Sequence variants of a nanobody against a GrpB family protein from Mammaliicoccus sciuri

The target was a GrpB family protein from Mammaliicoccus sciuri, possibly only one domain of it. The site considered here poses a mixed chemical problem. Greasy side chains (L16, V19, F22, I131) lie on its helices, close to positively charged K30 and R127, while a strand running from H38 to H41 and loops carrying Y14, L37, P49 and H50 add polar groups and exposed backbone. A binder must therefore cover nonpolar surface without leaving charges or hydrogen-bonding groups poorly matched. The binder was a nanobody, a single antibody domain that contacts its target mainly through three variable loops, CDR1, CDR2 and CDR3. Structures and binding verdicts alike were computed by structure prediction, not measured.

Target sequence: KGLIKIKKVNIEKYNLYWVNLFAKESNNIKSIFGDELHSIHHIGSTSIPHISAKPIIDIMPIVNNIDNVDKYNHDFEKFDYDVHGEYGIVNRRYFTKLDKETNKKLYHVHVYDCKDDKNINRHLAFRDFLIEFPEVAK

Starting nanobody sequence: DVQLVESGGGLVQPGGSLRLSCAASESIRGVDFMAWYRQGPGEQRELVAVIYSSGTTAYADSVKGRFTISRDNAKNMVYLLMSNLRPEDTAVYYCNRNFGLPWGQGTQVTVSS

Structure prediction before any mutation:
């Protein structure tokens, strides 16, 4: 009768709910890292108002010592994260979580050492630039 | 360690206006964003407006066009101007700058005919 809608990769209009998802999941990550957590930031396309993006929440926890992060892998797994180690970026730790209902990726977590100024500044400066100049983001 | 104090709530008729204020104990110049949330009776807390350090704003669809968030960095204040209020806007309103901070007491807004 009706056509089955096949949704492959959706680009959605900016949705303030993405900030809320970031805030809620950041509480879980804070509970995992405890005192190891230095700070935590919303990054990636869903952190940039007024642009369309895939609804994947990119989260950047900054930790005091990246060498300590692997001992928390089991705790991340308890929150339904897949553990990926460095996943192509030296001295990063990468975790992903799927939306259990859709089996699509919902959260991407990029963990960096507080001394990793290059990677941290790349993410934050790019986000802040596109927030201020959204026409450049297309 | 930052303290946020909400005020300006009250009882108002549908179609009315209120301005909420949020006083911060520390400078807000370097904060990524400041935001207003609300929690209605029996509901979970939801984000309604955000303002970034650049001045760029974003709003929940339910309040877009009726609410205006602003900030005064010199006074360490964040405001929410609410216009054309509806009964469904009835809630306790909270400001916040970072997730994971304890929520304050909030300020009650009641829209009743």

Residues are numbered sequentially along each chain, not by an antibody scheme. Each variant was compared with the working design, meaning the best design up to that point.

1. The first variant carried the mutation N98Q in CDR3, which lengthens a polar side chain by one carbon while keeping its amide. The change was predicted to help binding by a large margin. The starting design had given no reliable placement on the target, so N98 had no contacts to compare. In the variant, Q98 lay against F22 of the target. The longer side chain may simply have reached this surface better, although one contact hardly accounts for so large a gain. N98Q was carried forward.

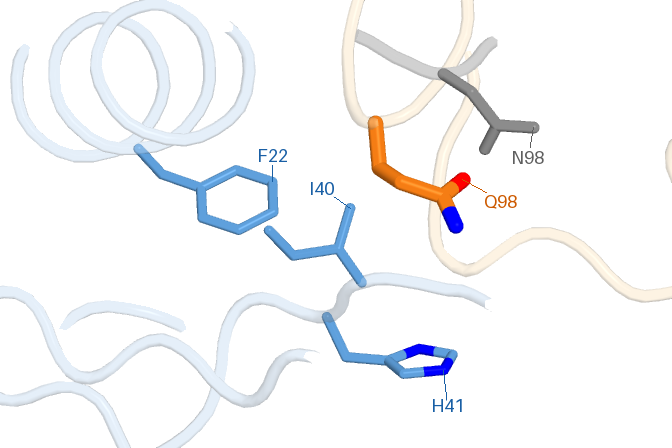
Close-up of N98Q near target residues F22, I40 and H41, with the old side chain in gray, the new one in orange and the target in blue. In every panel, a dashed line is a polar contact in that particular model; the text follows the consensus of the predictions, so the two can differ.

2. The mutation A58L placed a larger nonpolar side chain near the end of CDR2. Relative to the working design, it was predicted to make the interaction with the target much weaker. A58 had rested against Y14 of the target; with L58 the model no longer settled on a dependable arrangement. The added bulk may not have fitted where the small alanine did. The working design kept A58.

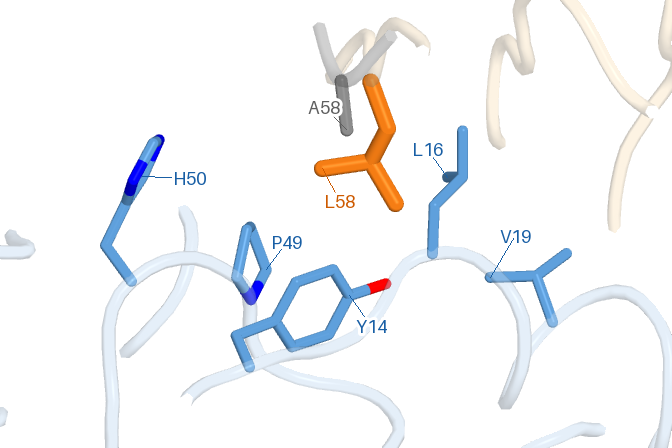
Close-up of A58L near target residues Y14, L16, V19, P49 and H50.

3. The mutation Y52W, also in CDR2, exchanged one aromatic side chain for a larger one. Predicted affinity increased relative to the working design. Y52 had packed against P49 and I131 of the target; W52 kept both and added V19, while A58 lost its packing on Y14. The broader aromatic surface probably suited this nonpolar patch. Y52W joined N98Q in the working design.

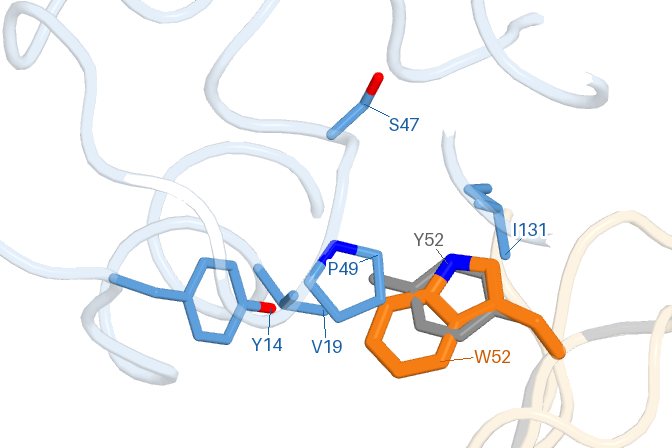
Close-up of Y52W near target residues Y14, V19, S47, P49 and I131.

4. The mutation M34D put a negative charge in place of a nonpolar side chain in CDR1. The change was predicted to hurt binding. Neither M34 nor D34 held a lasting contact with the target, so the interface offers no direct explanation for the loss. M34 was retained.

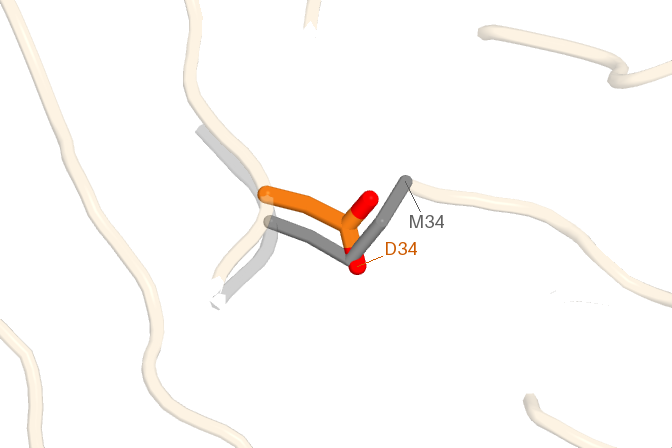
Close-up of M34D, with no target residue close enough to be drawn.

5. The mutation R29S, in CDR1, replaced a long, positively charged side chain with a short polar one. Relative to the working design, the interaction with the target was predicted to be neither stronger nor weaker. Neither residue touched the target steadily, which is consistent with the neutral result. W52 did lose its packing on V19, a change with no visible effect on the verdict. The working design kept R29.

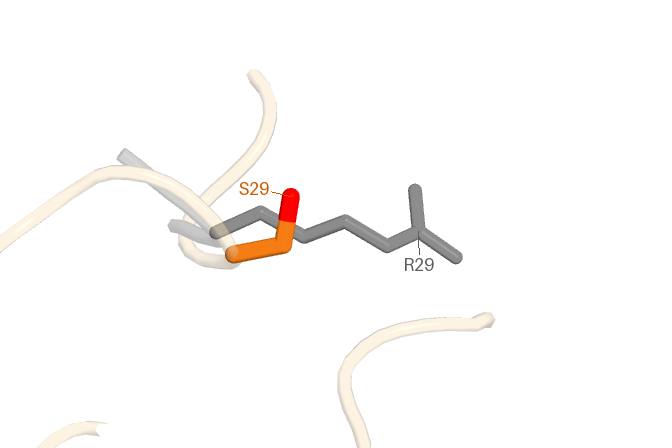
Close-up of R29S, with no target residue close enough to be drawn.

6. The mutation D32K reversed the charge of a CDR1 side chain. Predicted affinity decreased sharply relative to the working design. D32 had packed on H41 of the target, formed a hydrogen bond with it and made a salt bridge with R127. With K32, no trustworthy placement remained. A lysine cannot replace that salt bridge and would be expected to repel R127, which plausibly explains much of the loss. D32 stayed.

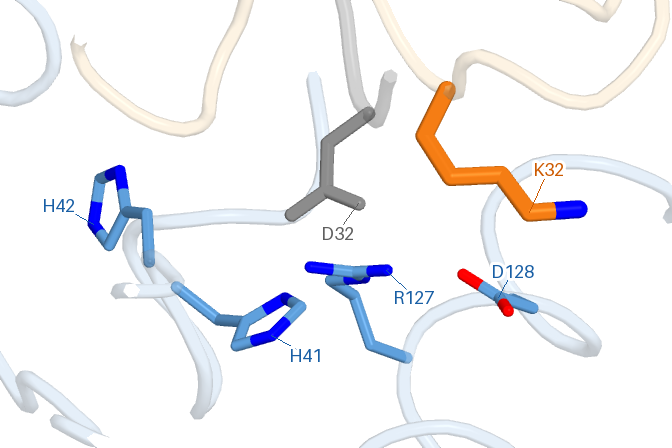
Close-up of D32K near target residues H41, H42, R127 and D128.

7. Two mutations were combined here: A58G in CDR2 and F99V in CDR3. Together they were predicted to hurt binding. A58 had made only slight contact with Y14, L16, P49 and H50 of the target, and G58 grazed L16 alone. F99 had packed on K30, L37 and I40; V99 kept I40, lost the other two and met S26 and N27 instead. The Q98 side chain gained a hydrogen bond to the backbone of I40, but this did not rescue the variant. Lost side-chain surface may have contributed, though the pair does not show which mutation mattered more. Neither was kept.

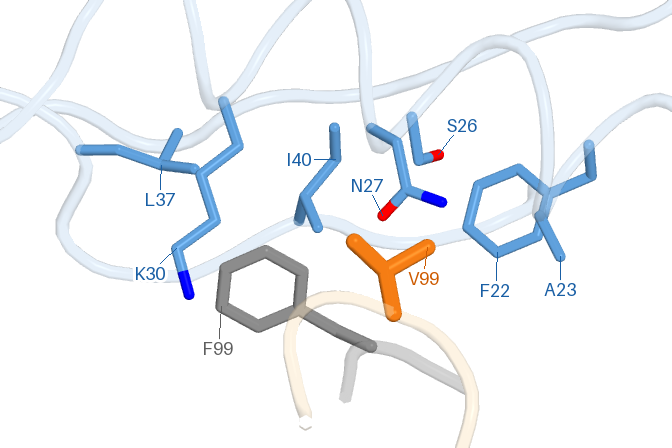
Close-up of F99V near target residues F22, A23, S26, N27, K30, L37 and I40.

8. The mutation T57S removed a methyl group from a CDR2 side chain while keeping its hydroxyl. Relative to the working design, the predicted interaction was neither stronger nor weaker. Residue 57 reached H50 of the target through its own backbone, and that hydrogen bond survived the change. This probably explains why so small a side-chain edit mattered little. Q98 again gained its bond to the backbone of I40, without a clear benefit. T57 remained in the working design.

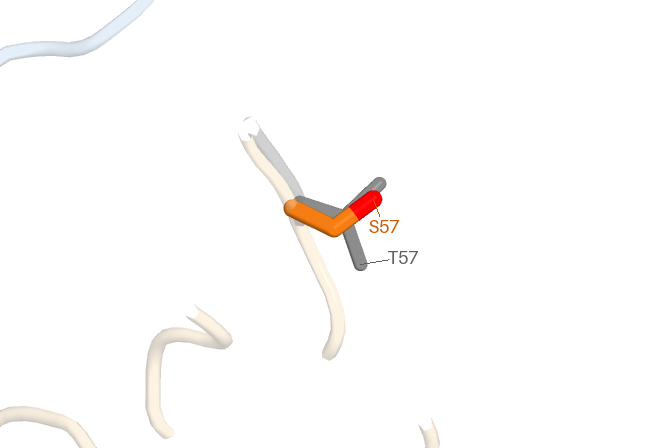
Close-up of T57S, with no target residue close enough to be drawn.

9. Two CDR2 mutations, S54N and T56H, were made together. Predicted affinity fell by a large margin relative to the working design. S54 had grazed I131 of the target, and N54 grazed D128 as well. T56 had packed on P49 and I131, with its side chain bonded to the backbone of I131; H56 kept that bond and I131 but lost P49. The backbone bond from T57 to H50 also disappeared, while Q98 gained one to the backbone of I40. The larger imidazole may have fitted poorly beside P49, but the two effects cannot be separated. Both original residues were kept.

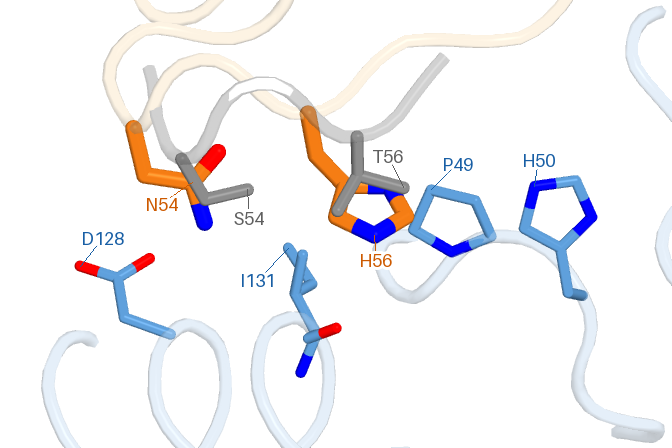
Close-up of T56H and S54N near target residues P49, H50, D128 and I131.

10. Again two CDR2 mutations were paired, T56S and Y59W. The combination was predicted to hurt binding badly. S56 only brushed P49 and I131 of the target, losing the firmer packing of T56 and its hydrogen bond to the backbone of I131. Position 59 barely met L16 before or after the change. The contact losses point towards the missing methyl group at position 56, but Y59W was not tested alone. The working design kept T56 and Y59.

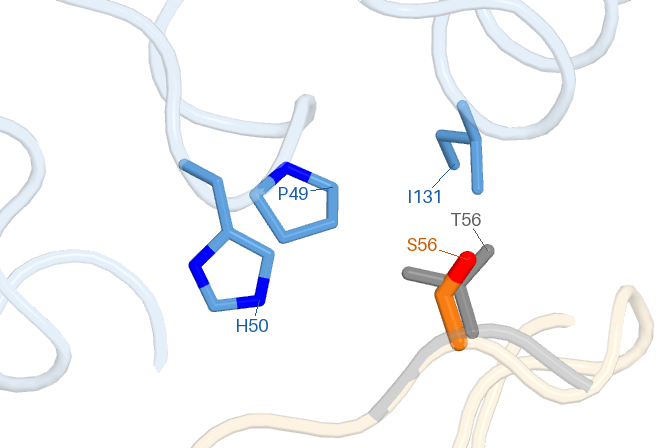
Close-up of T56S near target residues P49, H50 and I131.

11. The mutation L101A trimmed a nonpolar side chain in CDR3. Relative to the working design, it was predicted to make the interaction with the target stronger. Neither L101 nor A101 touched the target steadily, but neighboring residues did more: Q98 bonded to the backbone of I40, F99 packed on S39, and the backbone of G100 formed a hydrogen bond with K30. The smaller side chain may have let the loop sit closer. L101A was carried forward with N98Q and Y52W.

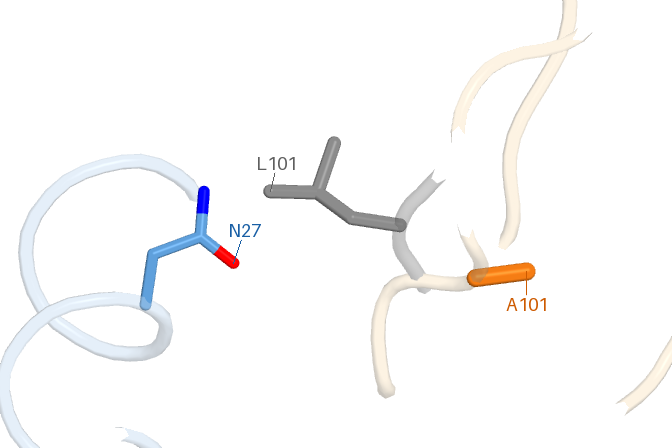
Close-up of L101A near target residue N27.

12. The mutation G100S introduced a small polar side chain in CDR3. Predicted affinity decreased greatly relative to the working design. The backbone bond from G100 to K30 of the target was lost, and S100 merely grazed N27 and K30. F99 also lost its packing on L37 and S39. Even a small side chain may have been too much at this position. G100 was retained.

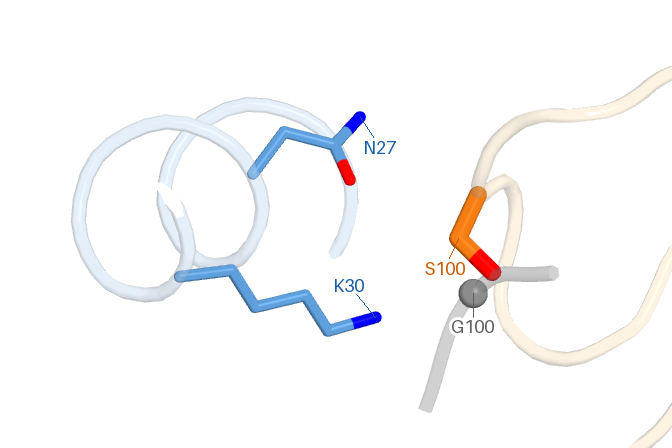
Close-up of G100S near target residues N27 and K30.

13. The mutation G100R placed a long, positively charged side chain at the same CDR3 position. The change was predicted to hurt binding severely. The backbone bond to K30 of the target disappeared, and R100 brought a like charge close to that lysine. L47 lost its packing on N20, Q98 on F22 and F99 on K30, while F99 gained A23. Charge repulsion and added bulk both offer plausible reasons. The working design kept G100.

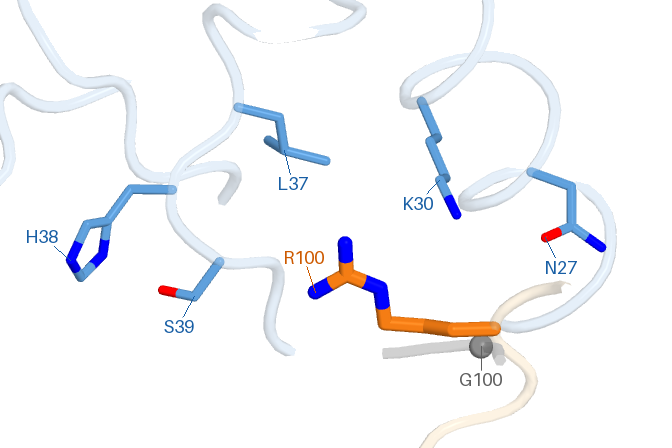
Close-up of G100R near target residues N27, K30, L37, H38 and S39.

14. This variant joined Y59R in CDR2 with G100L in CDR3. Relative to the working design, the pair was predicted to make the interaction with the target weaker. R59, like Y59, only grazed L16 of the target. L100 packed on A23 and K24, but the backbone bond from G100 to K30 was gone. D32 no longer packed on R127, nor Q98 on F22, nor F99 on S39. New nonpolar contact apparently did not repay these losses, though the mutations were not separated. Neither was kept.

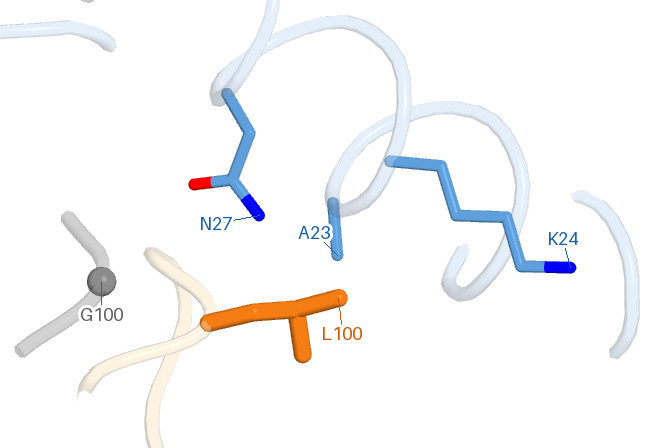
Close-up of G100L near target residues A23, K24 and N27.

15. Two mutations were combined, F33W in CDR1 and T57E in CDR2. Predicted affinity increased relative to the working design. W33 packed on V19 and F22 of the target, as F33 had, and E57 kept the backbone bond to H50. F99 gained H38, whereas D32 lost its packing on R127 and Q98 lost both F22 and its bond to the backbone of I40. The larger indole may have covered the nonpolar patch better, but the contacts do not settle the matter or divide the credit. Both mutations were carried forward.

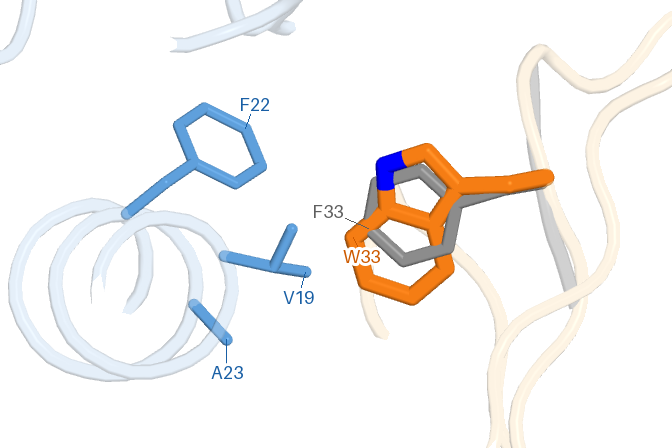
Close-up of F33W near target residues V19, F22 and A23.

16. The mutation D32Y replaced the acidic CDR1 side chain with a neutral aromatic one. The change was predicted to hurt binding. D32 had bonded to H41 of the target and formed a salt bridge with R127. Y32 instead bonded to the backbone of S47 and packed on S47, R127 and I131. V50, W52 and S54 gained packing on V19, Y14 and I131 respectively, but F99 lost K30, L37 and H38. The new contacts probably did not compensate for the lost charge pairing and CDR3 packing. D32 was kept.

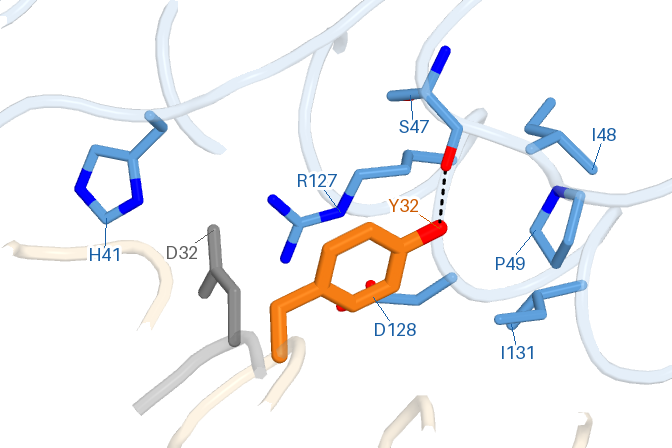
Close-up of D32Y near target residues H41, S47, I48, P49, R127, D128 and I131.

17. The mutation F99L exchanged an aromatic side chain in CDR3 for a smaller nonpolar one. Relative to the working design, it was predicted to make the interaction with the target weaker. F99 had packed on K30, L37, H38, S39 and I40, and L99 held none of that packing. Its backbone bonded to K30, while the equivalent bond from G100 was lost; Q98 regained its bond to the backbone of I40. The flat aromatic ring was probably the better match for this broad surface. F99 stayed.

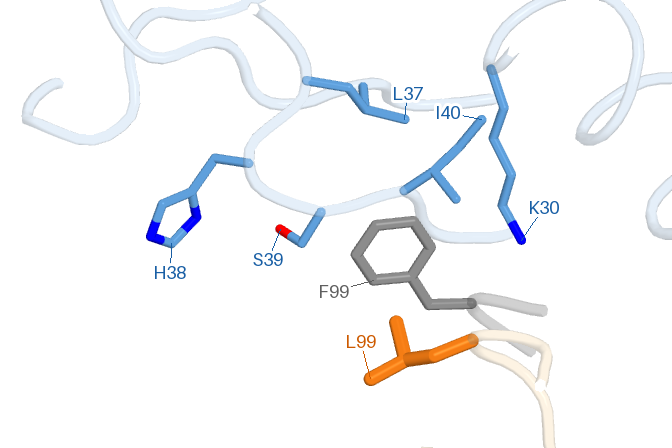
Close-up of F99L near target residues K30, L37, H38, S39 and I40.

18. The variant combined W52N in CDR2 with G100A in CDR3. Predicted affinity dropped markedly relative to the working design. W52 had packed on V19, P49 and I131 of the target, and the backbone of G100 had bonded to K30. With both changed, the model gave no dependable placement. Replacing a large aromatic side chain with a small polar one plausibly removed important nonpolar contact, but the share due to G100A is unknown. The working design was left unchanged.

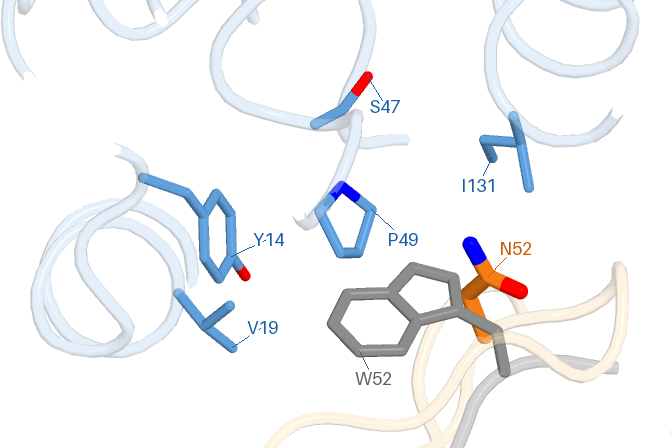
Close-up of W52N near target residues Y14, V19, S47, P49 and I131.

The best design overall therefore carried N98Q, Y52W, L101A, F33W and T57E. It was predicted to bind far better than the starting nanobody, with a confidently modelled interface.

Final nanobody sequence: DVQLVESGGGLVQPGGSLRLSCAASESIRGVDWMAWYRQGPGEQRELVAVIWSSGTEAYADSVKGRFTISRDNAKNMVYLLMSNLRPEDTAVYYCNRQFGAPWGQGTQVTVSS

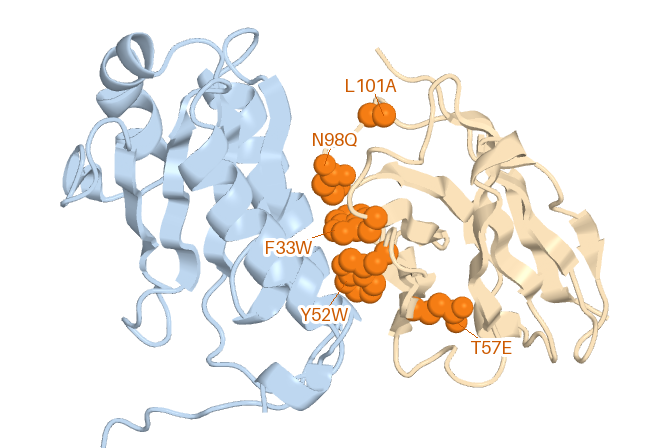
The whole final complex, with the target in pale blue, the binder in pale orange and the side chains that differ from the start as orange spheres.

Taken together, the predictions favored a binder that set aromatic side chains against the nonpolar surface. W52 served V19, P49 and I131, W33 covered V19 and F22, and F99 spanned K30 and the stretch from L37 to I40. L47 and V50 completed the nonpolar contact around L16. At position 99 leucine was predicted to be worse, and valine also fared worse, though only alongside A58G. The benefit of W33 over F33 remains uncertain because it arrived with E57.

Position 32 favored an acidic side chain facing H41 and R127; neither a positive charge nor a neutral aromatic ring replaced it well. Position 100 favored glycine, whose backbone met K30. Serine and arginine each failed there alone, and leucine and alanine failed in pairs, so side chains at this position are best avoided, above all positively charged ones. Position 56 favored threonine, although both of its replacements were tested with a second mutation. Position 58 favored alanine: leucine was much worse, while the evidence against glycine is shared with F99V.

Position 57 was more tolerant, since its contact with H50 came from the backbone. At position 98 glutamine was favored over asparagine, but its hydrogen bond to I40 came and went in better and worse variants alike, and so was a poor guide on its own. Finally, L101A and M34D showed that residues without steady target contact can still shift the predicted outcome. They deserve the same care as those at the interface.